# A minibinder against a ricin B lectin domain

An arginine projected from a strand of the target, with a valine, a threonine and a second arginine nearby, offering both positive charge and surface to pack against. The target was a ricin B lectin domain-containing protein from Collybiopsis confluens, and its partner was a 94-residue minibinder. Plausible as they may seem, all structures and binding effects here were computed, not measured.

Target sequence: MNFNGKYRIQNVLTKRFLRATNNINSGSILETSEAPKAPAVFDQSYAFNVRTVTGDQARFTSSFKTLVAGVGDSGEAENSPIVWKRGGQLFEVTQVGEQDQVYNIRLTSADDLYWFDAPAAEHPAATVVLRKGNNTDQTAWRLLPIA

Starting binder: MFTLEQFKELLERIRKFVKENGVEVEIEIHDGNELEYVADVYMKKGDEEFGANVFATKAGSVDVFVKGPEEKLKEYAERYEKPFERIFEEVKNQ

Modelled complex:
């Protein structure tokens, strides 16, 4: 898949959307939020630039800050959060079966570690963490183009 | 092949262009990846702060994404993204 533009990014199981306000900084955790209220939303906090650099490898940037999604100081380990950081980290983005606009997002390091929308049972906002395996819809994400 | 020295030249021309528009500028080069050089351009005009990501592939393409207040994103994108992309093509082709 060749990504080039702005997308809303929704978890298949939780139905929550990635959101990044103008208050994020380097080290801020990648969070999911409830759906935007208006259908024709021009709320850029729900919009992310996604760009395929080579093959299935893409980078994710926020609308308001010069930050990319990446792995923070916790390292490439299960349950480590995905954070906003400086640099150009890439992730493998592969379609789930033949489902339109539905993808798994994982580390390029060949570990079986996927973006996983963790429920907010112990946290006020749901966070995106690395989880081993892709056998749940919590590791499945809709990348919805914004016209 | 687009090189690090070309990337630095790109950034210096970007700095000059931004300054010619009366905007304060600071540029930081970050660790990229095996395929790209990465820099952030921080811009300030009065109390308005905005910026741009600049991603240049070693294969010879560029992505420029302007960041800033929501109500000004379209204006700043038109003012800076295309000129930055044009500067990239000039540096690549010299």
């Amino acid at each position: 898949m060749n990504f080039n533009g702005k997308y809303r990014i929704q978890n298949v199981l939780t139905k929550r959307f990635l959101r990044a306000t103008n208050n994020i900084n380097s080290g801020s955790i990648l969070e999911t939020s409830e759906a935007p209220k208006a259908p024709a939303v021009f709320d850029q906090s729900y919009a992310f630039n996604v760009r395929t650099v080579t093959g299935d490898q893409a980078r994710f940037t926020s609308s308001f800050k010069t930050l990319v999604a990446g792995v923070g100081d916790s390292g490439e380990a299960e349950n480590s959060p995905i954070v906003w950081k400086r640099g150009g980290q890439l992730f493998e983005v592969t379609q789930v079966g033949e489902q339109d606009q539905v993808y798994n997002i994982r580390l390029t390091s060949a570990d079986d570690l996927y973006w996983f929308d963790a429920p907010a049972a112990e946290h006020p906002a749901a966070t995106v963490v690395l989880r081993k395996g892709n056998n749940t819809d919590q590791t499945a994400w809709r990348l919805l183009p914004i016209a | 092949m687009f090189t690090l020295e070309q990337f630095k030249e790109l950034l210096e021309r970007i700095r000059k262009f931004v300054k010619e528009n009366g905007v304060e500028v600071e540029i930081e080069i970050h660790d990229g990846n095996e395929l790209e050089y990465v820099a952030d351009v921080y811009m300030k005009k009065g109390d308005e702060e905005f910026g741009a990501n600049v991603f240049a592939t070693k294969a010879g393409s560029v992505d420029v994404f302007v960041k800033g207040p929501e109500e000004k994103l379209k204006e700043y994108a038109e003012r800076y993204e295309k000129p930055f992309e044009r500067i990239f093509e000039e540096v690549k082709n010299q």

The binder met the target mainly through a four-stranded sheet and its loops. Binder Glu36 and Asp63 both formed salt bridges with that arginine, target Arg59, while binder Lys67 reached the target loop spanning Ser62 to Thr66. Each design below changed the best binder so far, called the parent sequence, and was compared with it.

## The sheet and its flanking loops

If I had to sum up p.Glu36Tyr with p.Lys67Pro in two words, the prediction would be "far better". On binder strand 2, Tyr36 gave up the salt bridge to target Arg59 and hydrogen-bonded to the backbone of target Gly88. In the binder loop, Pro67 lost the lysine's hydrogen bonds but still rested against target Phe64, Lys65 and Thr66, and the whole pose shifted. Proline may have helped by stiffening the loop, although this design could not separate the two changes. Both were carried forward.

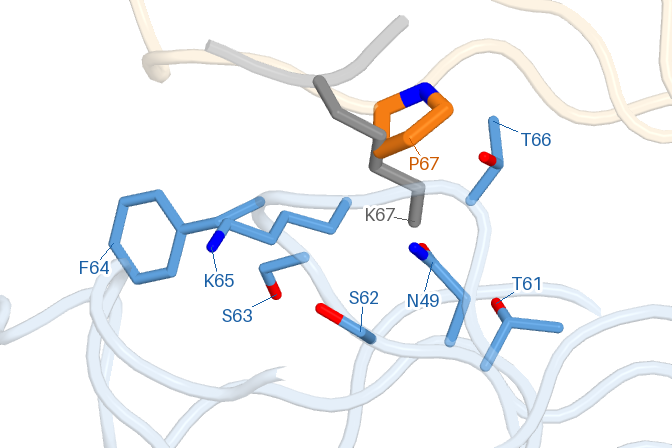
The p.Lys67Pro change, with the old side chain gray, the new one orange and target residues, including Phe64, Lys65 and Thr66, blue. The close-ups each come from a single predicted structure, whose polar contacts are dashed; some don't hold up in repeat predictions, and the text doesn't count them.

Taken alone, the p.Leu35Val design was predicted to bind more tightly than the parent sequence. Binder Leu35, in a loop, had no lasting target contact. Valine only grazed target Leu90, but neighbouring binder Tyr36 now settled against that leucine, so the benefit may have been indirect. The change was kept.

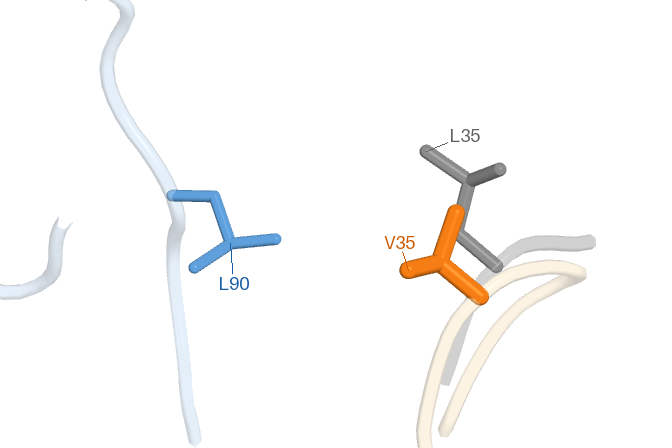
The p.Leu35Val change beside target Leu90.

Next came p.Leu10Phe with p.Ser61Glu: a predicted improvement on the parent sequence. On binder strand 4, Ser61 had just brushed target Val53, whereas the longer glutamate lay against target Thr54 and hydrogen-bonded to it. Binder position 10, in helix 1, made no steady target contact with either side chain. The glutamate offered the more visible explanation, but an effect of phenylalanine on the fold could not be excluded. Both joined the parent sequence.

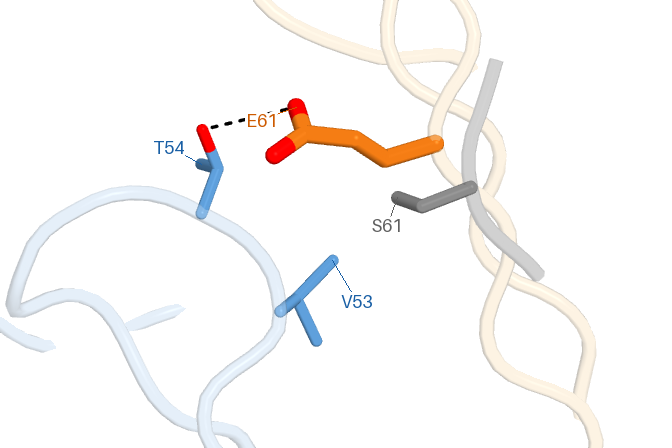
The p.Ser61Glu change with target Val53 and Thr54.

## Around the target's Ser62 to Thr66 loop

For p.Pro67Val with p.Glu70Arg, the computed consequence was much worse binding. Binder Pro67 had nestled against target Thr61, Lys65 and Thr66, and binder Glu70, in helix 2, had paired with target Lys6. The new design could not be placed reliably, leaving no new contacts to interpret. A looser loop or a positive charge facing the lysine might have been responsible. Neither change was kept.

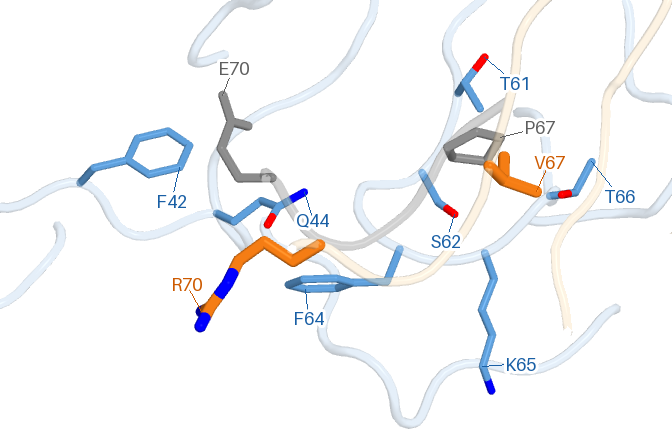
The p.Pro67Val and p.Glu70Arg changes, overlaid on the parent's pose, near target Phe42, Gln44, Phe64 and Thr66.

The complex bearing p.Ala52Ser was modelled as far looser than that of the parent sequence. On binder strand 3, alanine and serine alike only skimmed target Thr66, though binder Pro67 lost its packing there and binder Asn53 lost a hydrogen bond to target Gly87. Other contacts formed, so the interface did not clearly explain so large a loss. Alanine stayed.

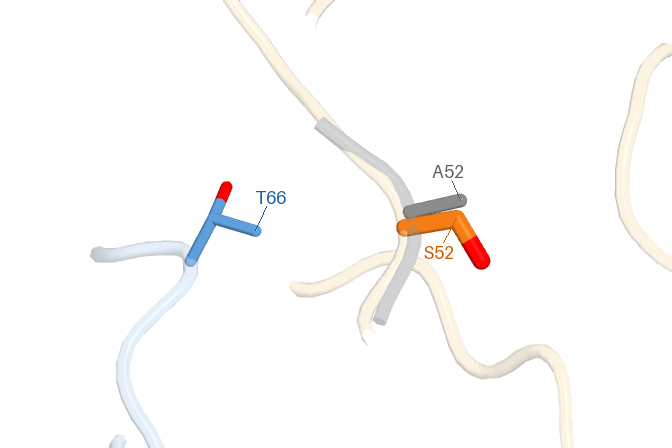
The p.Ala52Ser change beside target Thr66.

As a result of p.Val35Leu with p.Pro67Lys, both returns to starting residues, much predicted affinity was lost. Binder Val35 had lightly touched target Thr54 and Gln57, and Pro67 had lain against the target loop; the new design had no trustworthy pose. This fitted a preference for valine and proline without showing how much each mattered, and both remained.

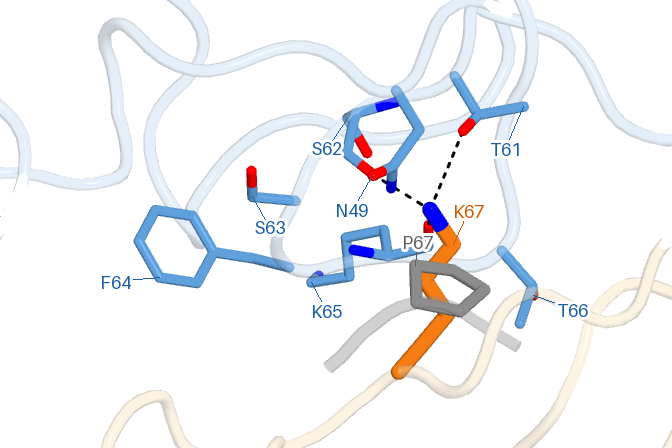
The p.Pro67Lys change with target Asn49 and Thr61 through Thr66.

In brief, the prediction for p.Pro69Gly was "far worse". Binder Pro69, in the same loop as Pro67, had only glancing contact with target Gln44 and Phe64. Glycine added a backbone hydrogen bond to target Ser63, but those from binder Gly51 to target Thr66 and binder Gly68 to target Gln44 disappeared. Proline restricts the backbone and glycine frees it, so the proline probably served to shape the loop. It was retained.

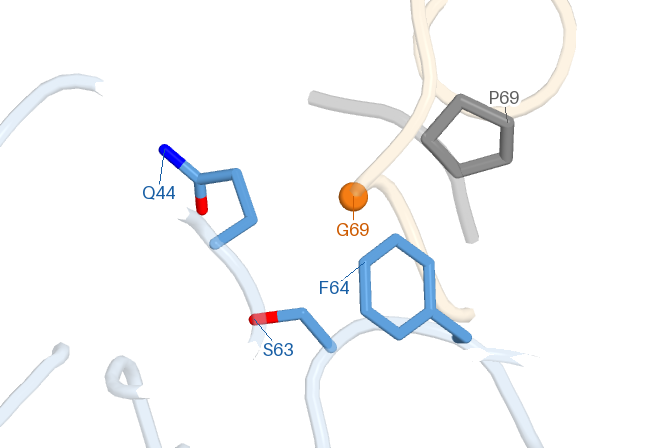
The p.Pro69Gly change with target Gln44, Ser63 and Phe64.

## Across the sheet, from target Leu90 to Asn49

The design carrying p.Tyr36Glu and p.Lys74Arg was expected to bind less tightly than the parent sequence. Binder Tyr36 had leaned on target Leu90 and hydrogen-bonded to its backbone; glutamate turned instead to target Val53 and Arg59. Despite that salt bridge, binder His30 and Asp40 lost their hydrogen bonds to target Gly87. Binder position 74, in helix 2, had no steady target contact before or after. Both changes were dropped.

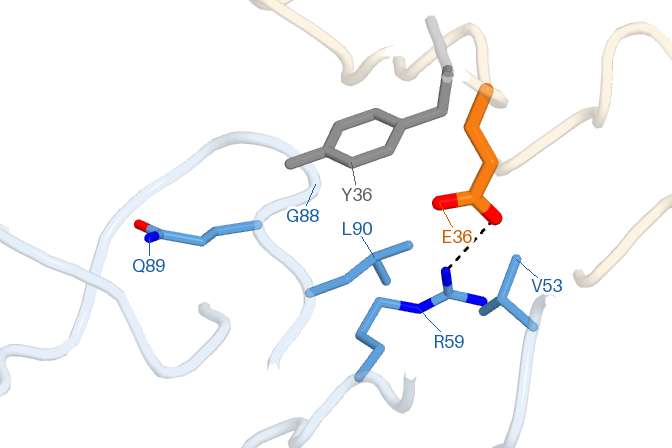
The p.Tyr36Glu change with target Val53, Arg59 and Leu90.

Then came p.Glu28Asp with p.Phe65Trp: a large predicted regression from the parent sequence. On binder strand 1, the shorter aspartate no longer formed a salt bridge with target Arg86. On strand 4, tryptophan gained hydrogen bonds to target Thr61 and Ser62 but lost the phenylalanine's packing against target Arg59. Lost reach, added bulk or both could have been the cause, and neither change was adopted.

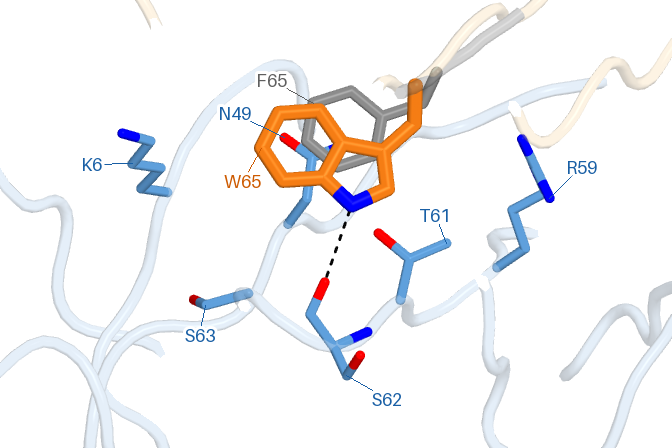
The p.Phe65Trp change with target Asn49, Arg59, Thr61 and Ser62.

With p.Pro67Tyr and p.Gly68Tyr, modelled binding worsened greatly. Binder Tyr67 still touched target Lys65 and Thr66 but no longer Thr61, while binder Tyr68 lost the glycine's backbone hydrogen bond to target Gln44 and found no lasting replacement. Two large rings may have been incompatible with the shape of this loop. The parent sequence stood.

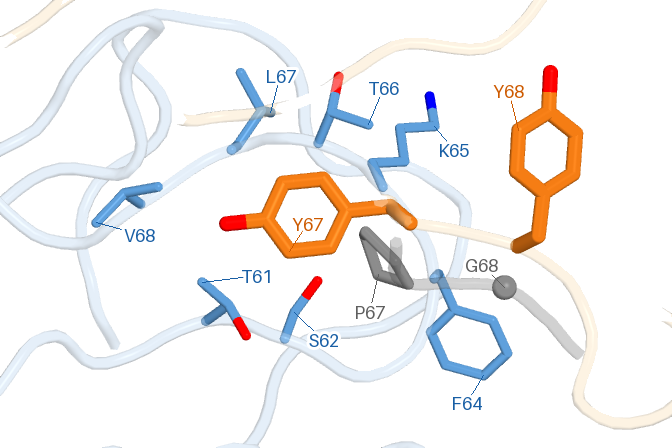
The p.Pro67Tyr and p.Gly68Tyr changes with target Thr61, Phe64, Lys65 and Thr66.

The complex bearing p.Val35Thr and p.Tyr36Trp was predicted to be about as tight as the parent's. Threonine, similar in shape to valine, kept the same faint contact with target Thr54 and Gln57. Tryptophan lost the tyrosine's hydrogen bond but spread over target Gln89, Leu90 and Thr108, perhaps a fair exchange. With no clear gain, the pair was not carried forward.

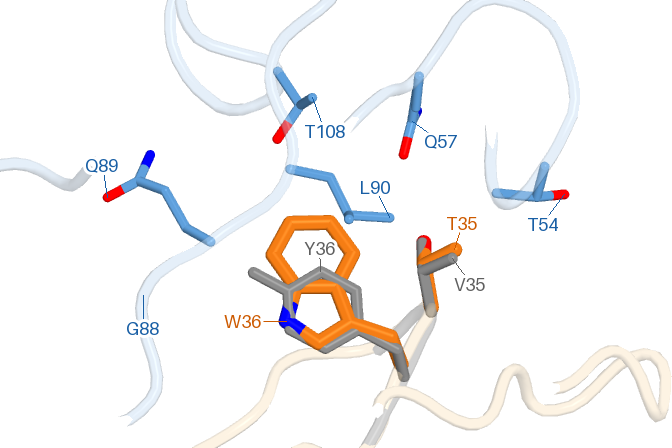
The p.Tyr36Trp and p.Val35Thr changes with target Thr54, Gln57, Gln89, Leu90 and Thr108.

As a result of p.Tyr42Leu with p.Asp63Phe, predicted affinity was essentially neither gained nor lost. Binder position 42, on strand 2, stayed at the fringe of target Arg86. On strand 4, binder Asp63 had bridged target Arg51 and Arg59; phenylalanine instead packed against target Arg51 and Val53, with its backbone hydrogen-bonded to Arg59. Aromatic rings can lie favorably against arginine, which may have offset the lost salt bridges. The parent sequence was unchanged.

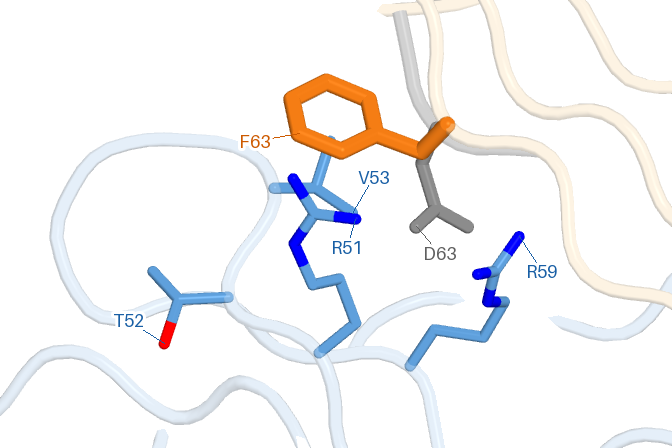
The p.Asp63Phe change with target Arg51, Val53 and Arg59.

In a word, the prediction for p.Tyr36Glu by itself was "worse". Glutamate again traded target Leu90 for Val53 and Arg59, and binder His30 and Asp40 again lost their hydrogen bonds to target Gly87. This isolated the value of tyrosine, and suggested that a ring on the leucine supported the surrounding interface better than another salt bridge did. Tyrosine stayed.

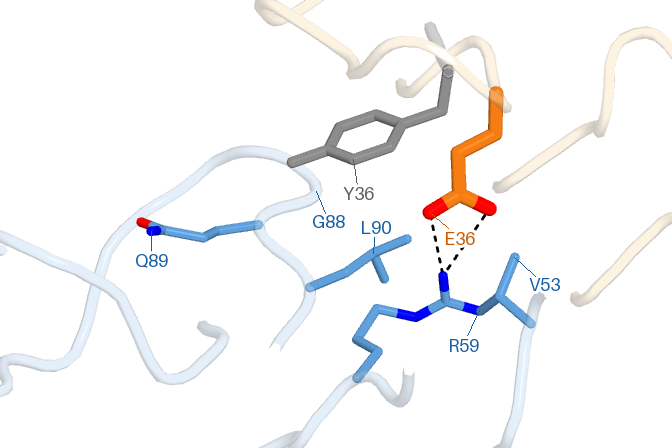
The p.Tyr36Glu change among target Val53, Arg59, Gly88, Gln89 and Leu90.

## Along the target's Arg86 to Leu90 loop

Taken together, p.Asp40Glu and p.Glu61Asp gave a design expected to bind far less tightly than the parent sequence. On binder strand 2, the longer Glu40 kept the hydrogen bond to target Gly87 and added packing against target Arg86, while the shorter binder Asp61 lost hold of target Thr54. Both changes preserved charge, so length probably mattered at one or both positions. Neither was kept.

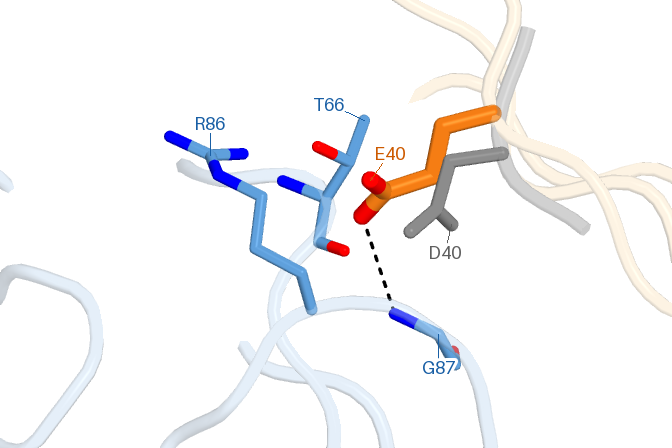
The p.Asp40Glu change with target Thr66, Arg86 and Gly87.

Next was p.His30Phe: no appreciable predicted difference from the parent sequence. On binder strand 1, phenylalanine covered target Arg86 and Gly87 as histidine had, but could not hydrogen-bond to the glycine's backbone. Ring packing therefore seemed sufficient here. Histidine remained.

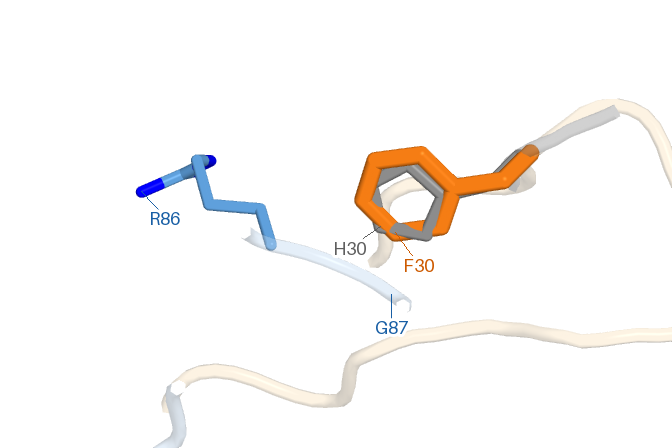
The p.His30Phe change with target Arg86 and Gly87.

For p.Tyr36His with p.Phe50Ser, the consequence was a steep fall in computed binding. The smaller histidine left target Leu90 and scarcely reached target Val53. Binder position 50, on strand 3, had only marginal contact with target Thr66 either way, although removing its ring might have disturbed the binder's own packing. The effects could not be separated, and both changes were discarded.

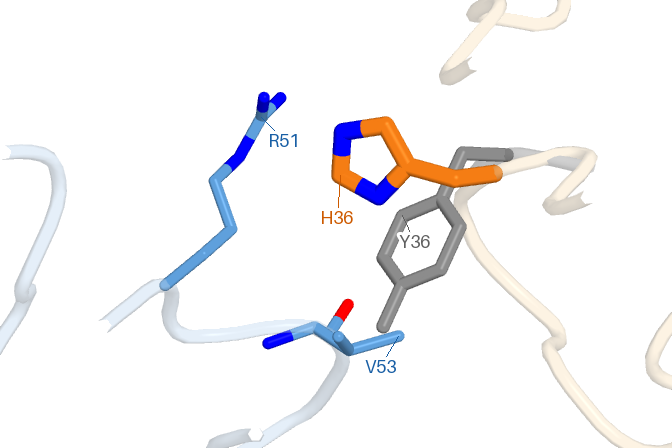
The p.Tyr36His change, with the parent overlaid on the new pose, near target Arg51 and Val53.

The complex bearing p.Asp40Gln and p.Glu61Asp was modelled as much looser than the parent's. Binder Gln40 hydrogen-bonded to the backbone of target Thr66 instead of Gly87, and binder Asp61 lacked the glutamate's hydrogen bond to target Thr54. Both designs containing Asp61 had fared badly, casting suspicion on it, but both had also altered binder position 40. The parent sequence stood.

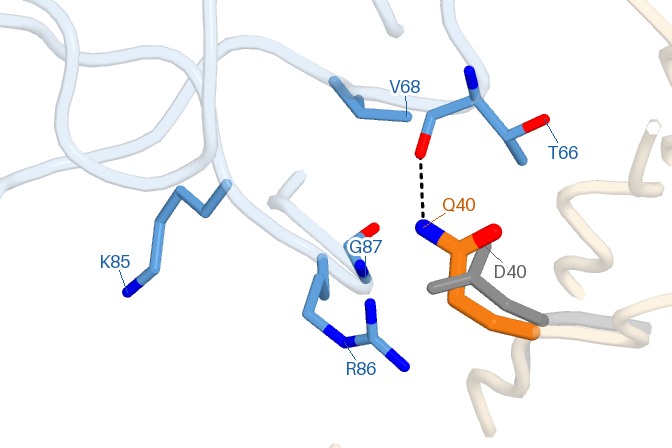
The p.Asp40Gln change with target Thr66, Arg86 and Gly87.

## The binder loop after strand 4

As a result of p.Gly68Met, predicted affinity was lost. The backbone hydrogen bond to target Gln44 survived, but binder Pro67 came away from target Thr61 and binder Glu70 from target Phe42. As with tyrosine at this position, a side chain may have strained a loop conformation that suited glycine. The change was not kept.

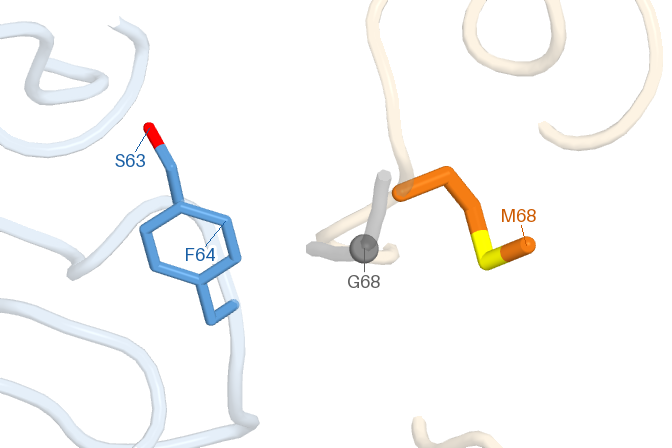
The p.Gly68Met change with target Ser63 and Phe64.

## The whole interface

The best design overall carried p.Leu10Phe, p.Leu35Val, p.Glu36Tyr, p.Ser61Glu and p.Lys67Pro. It was predicted to be far better than the starting binder, and its interface was modelled with confidence.

Final binder: MFTLEQFKEFLERIRKFVKENGVEVEIEIHDGNEVYYVADVYMKKGDEEFGANVFATKAGEVDVFVPGPEEKLKEYAERYEKPFERIFEEVKNQ

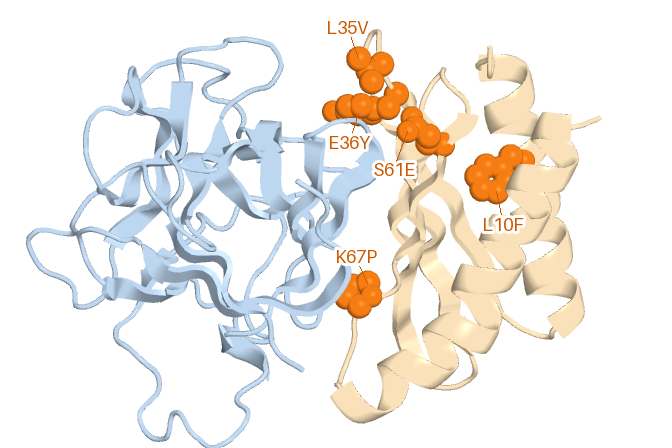
The final complex, with the target pale blue, the binder pale orange and side chains that differ from the start as orange spheres.

The predictions favored a large aromatic residue, tyrosine or apparently tryptophan, at binder position 36 against target Leu90, with a small branched neighbour at 35. They also favored a binder loop of Pro67, Gly68 and Pro69, running from target Thr66 toward Gln44. Binder Glu28, Asp40, Glu61 and Glu70 reached target Arg86, Gly87, Thr54 and Lys6 respectively, though each was changed only alongside another residue. Binder Phe55 and Phe65 packed against target Arg59, while binder positions 30 and 63 appeared to accept phenylalanine in place of a polar side chain.

The predictions argued against glutamate at binder position 36, serine at 52, and loosening or enlarging the proline-rich loop. They also suggested caution in swapping one acid for the other, since the same charge at a different reach made different contacts with this target.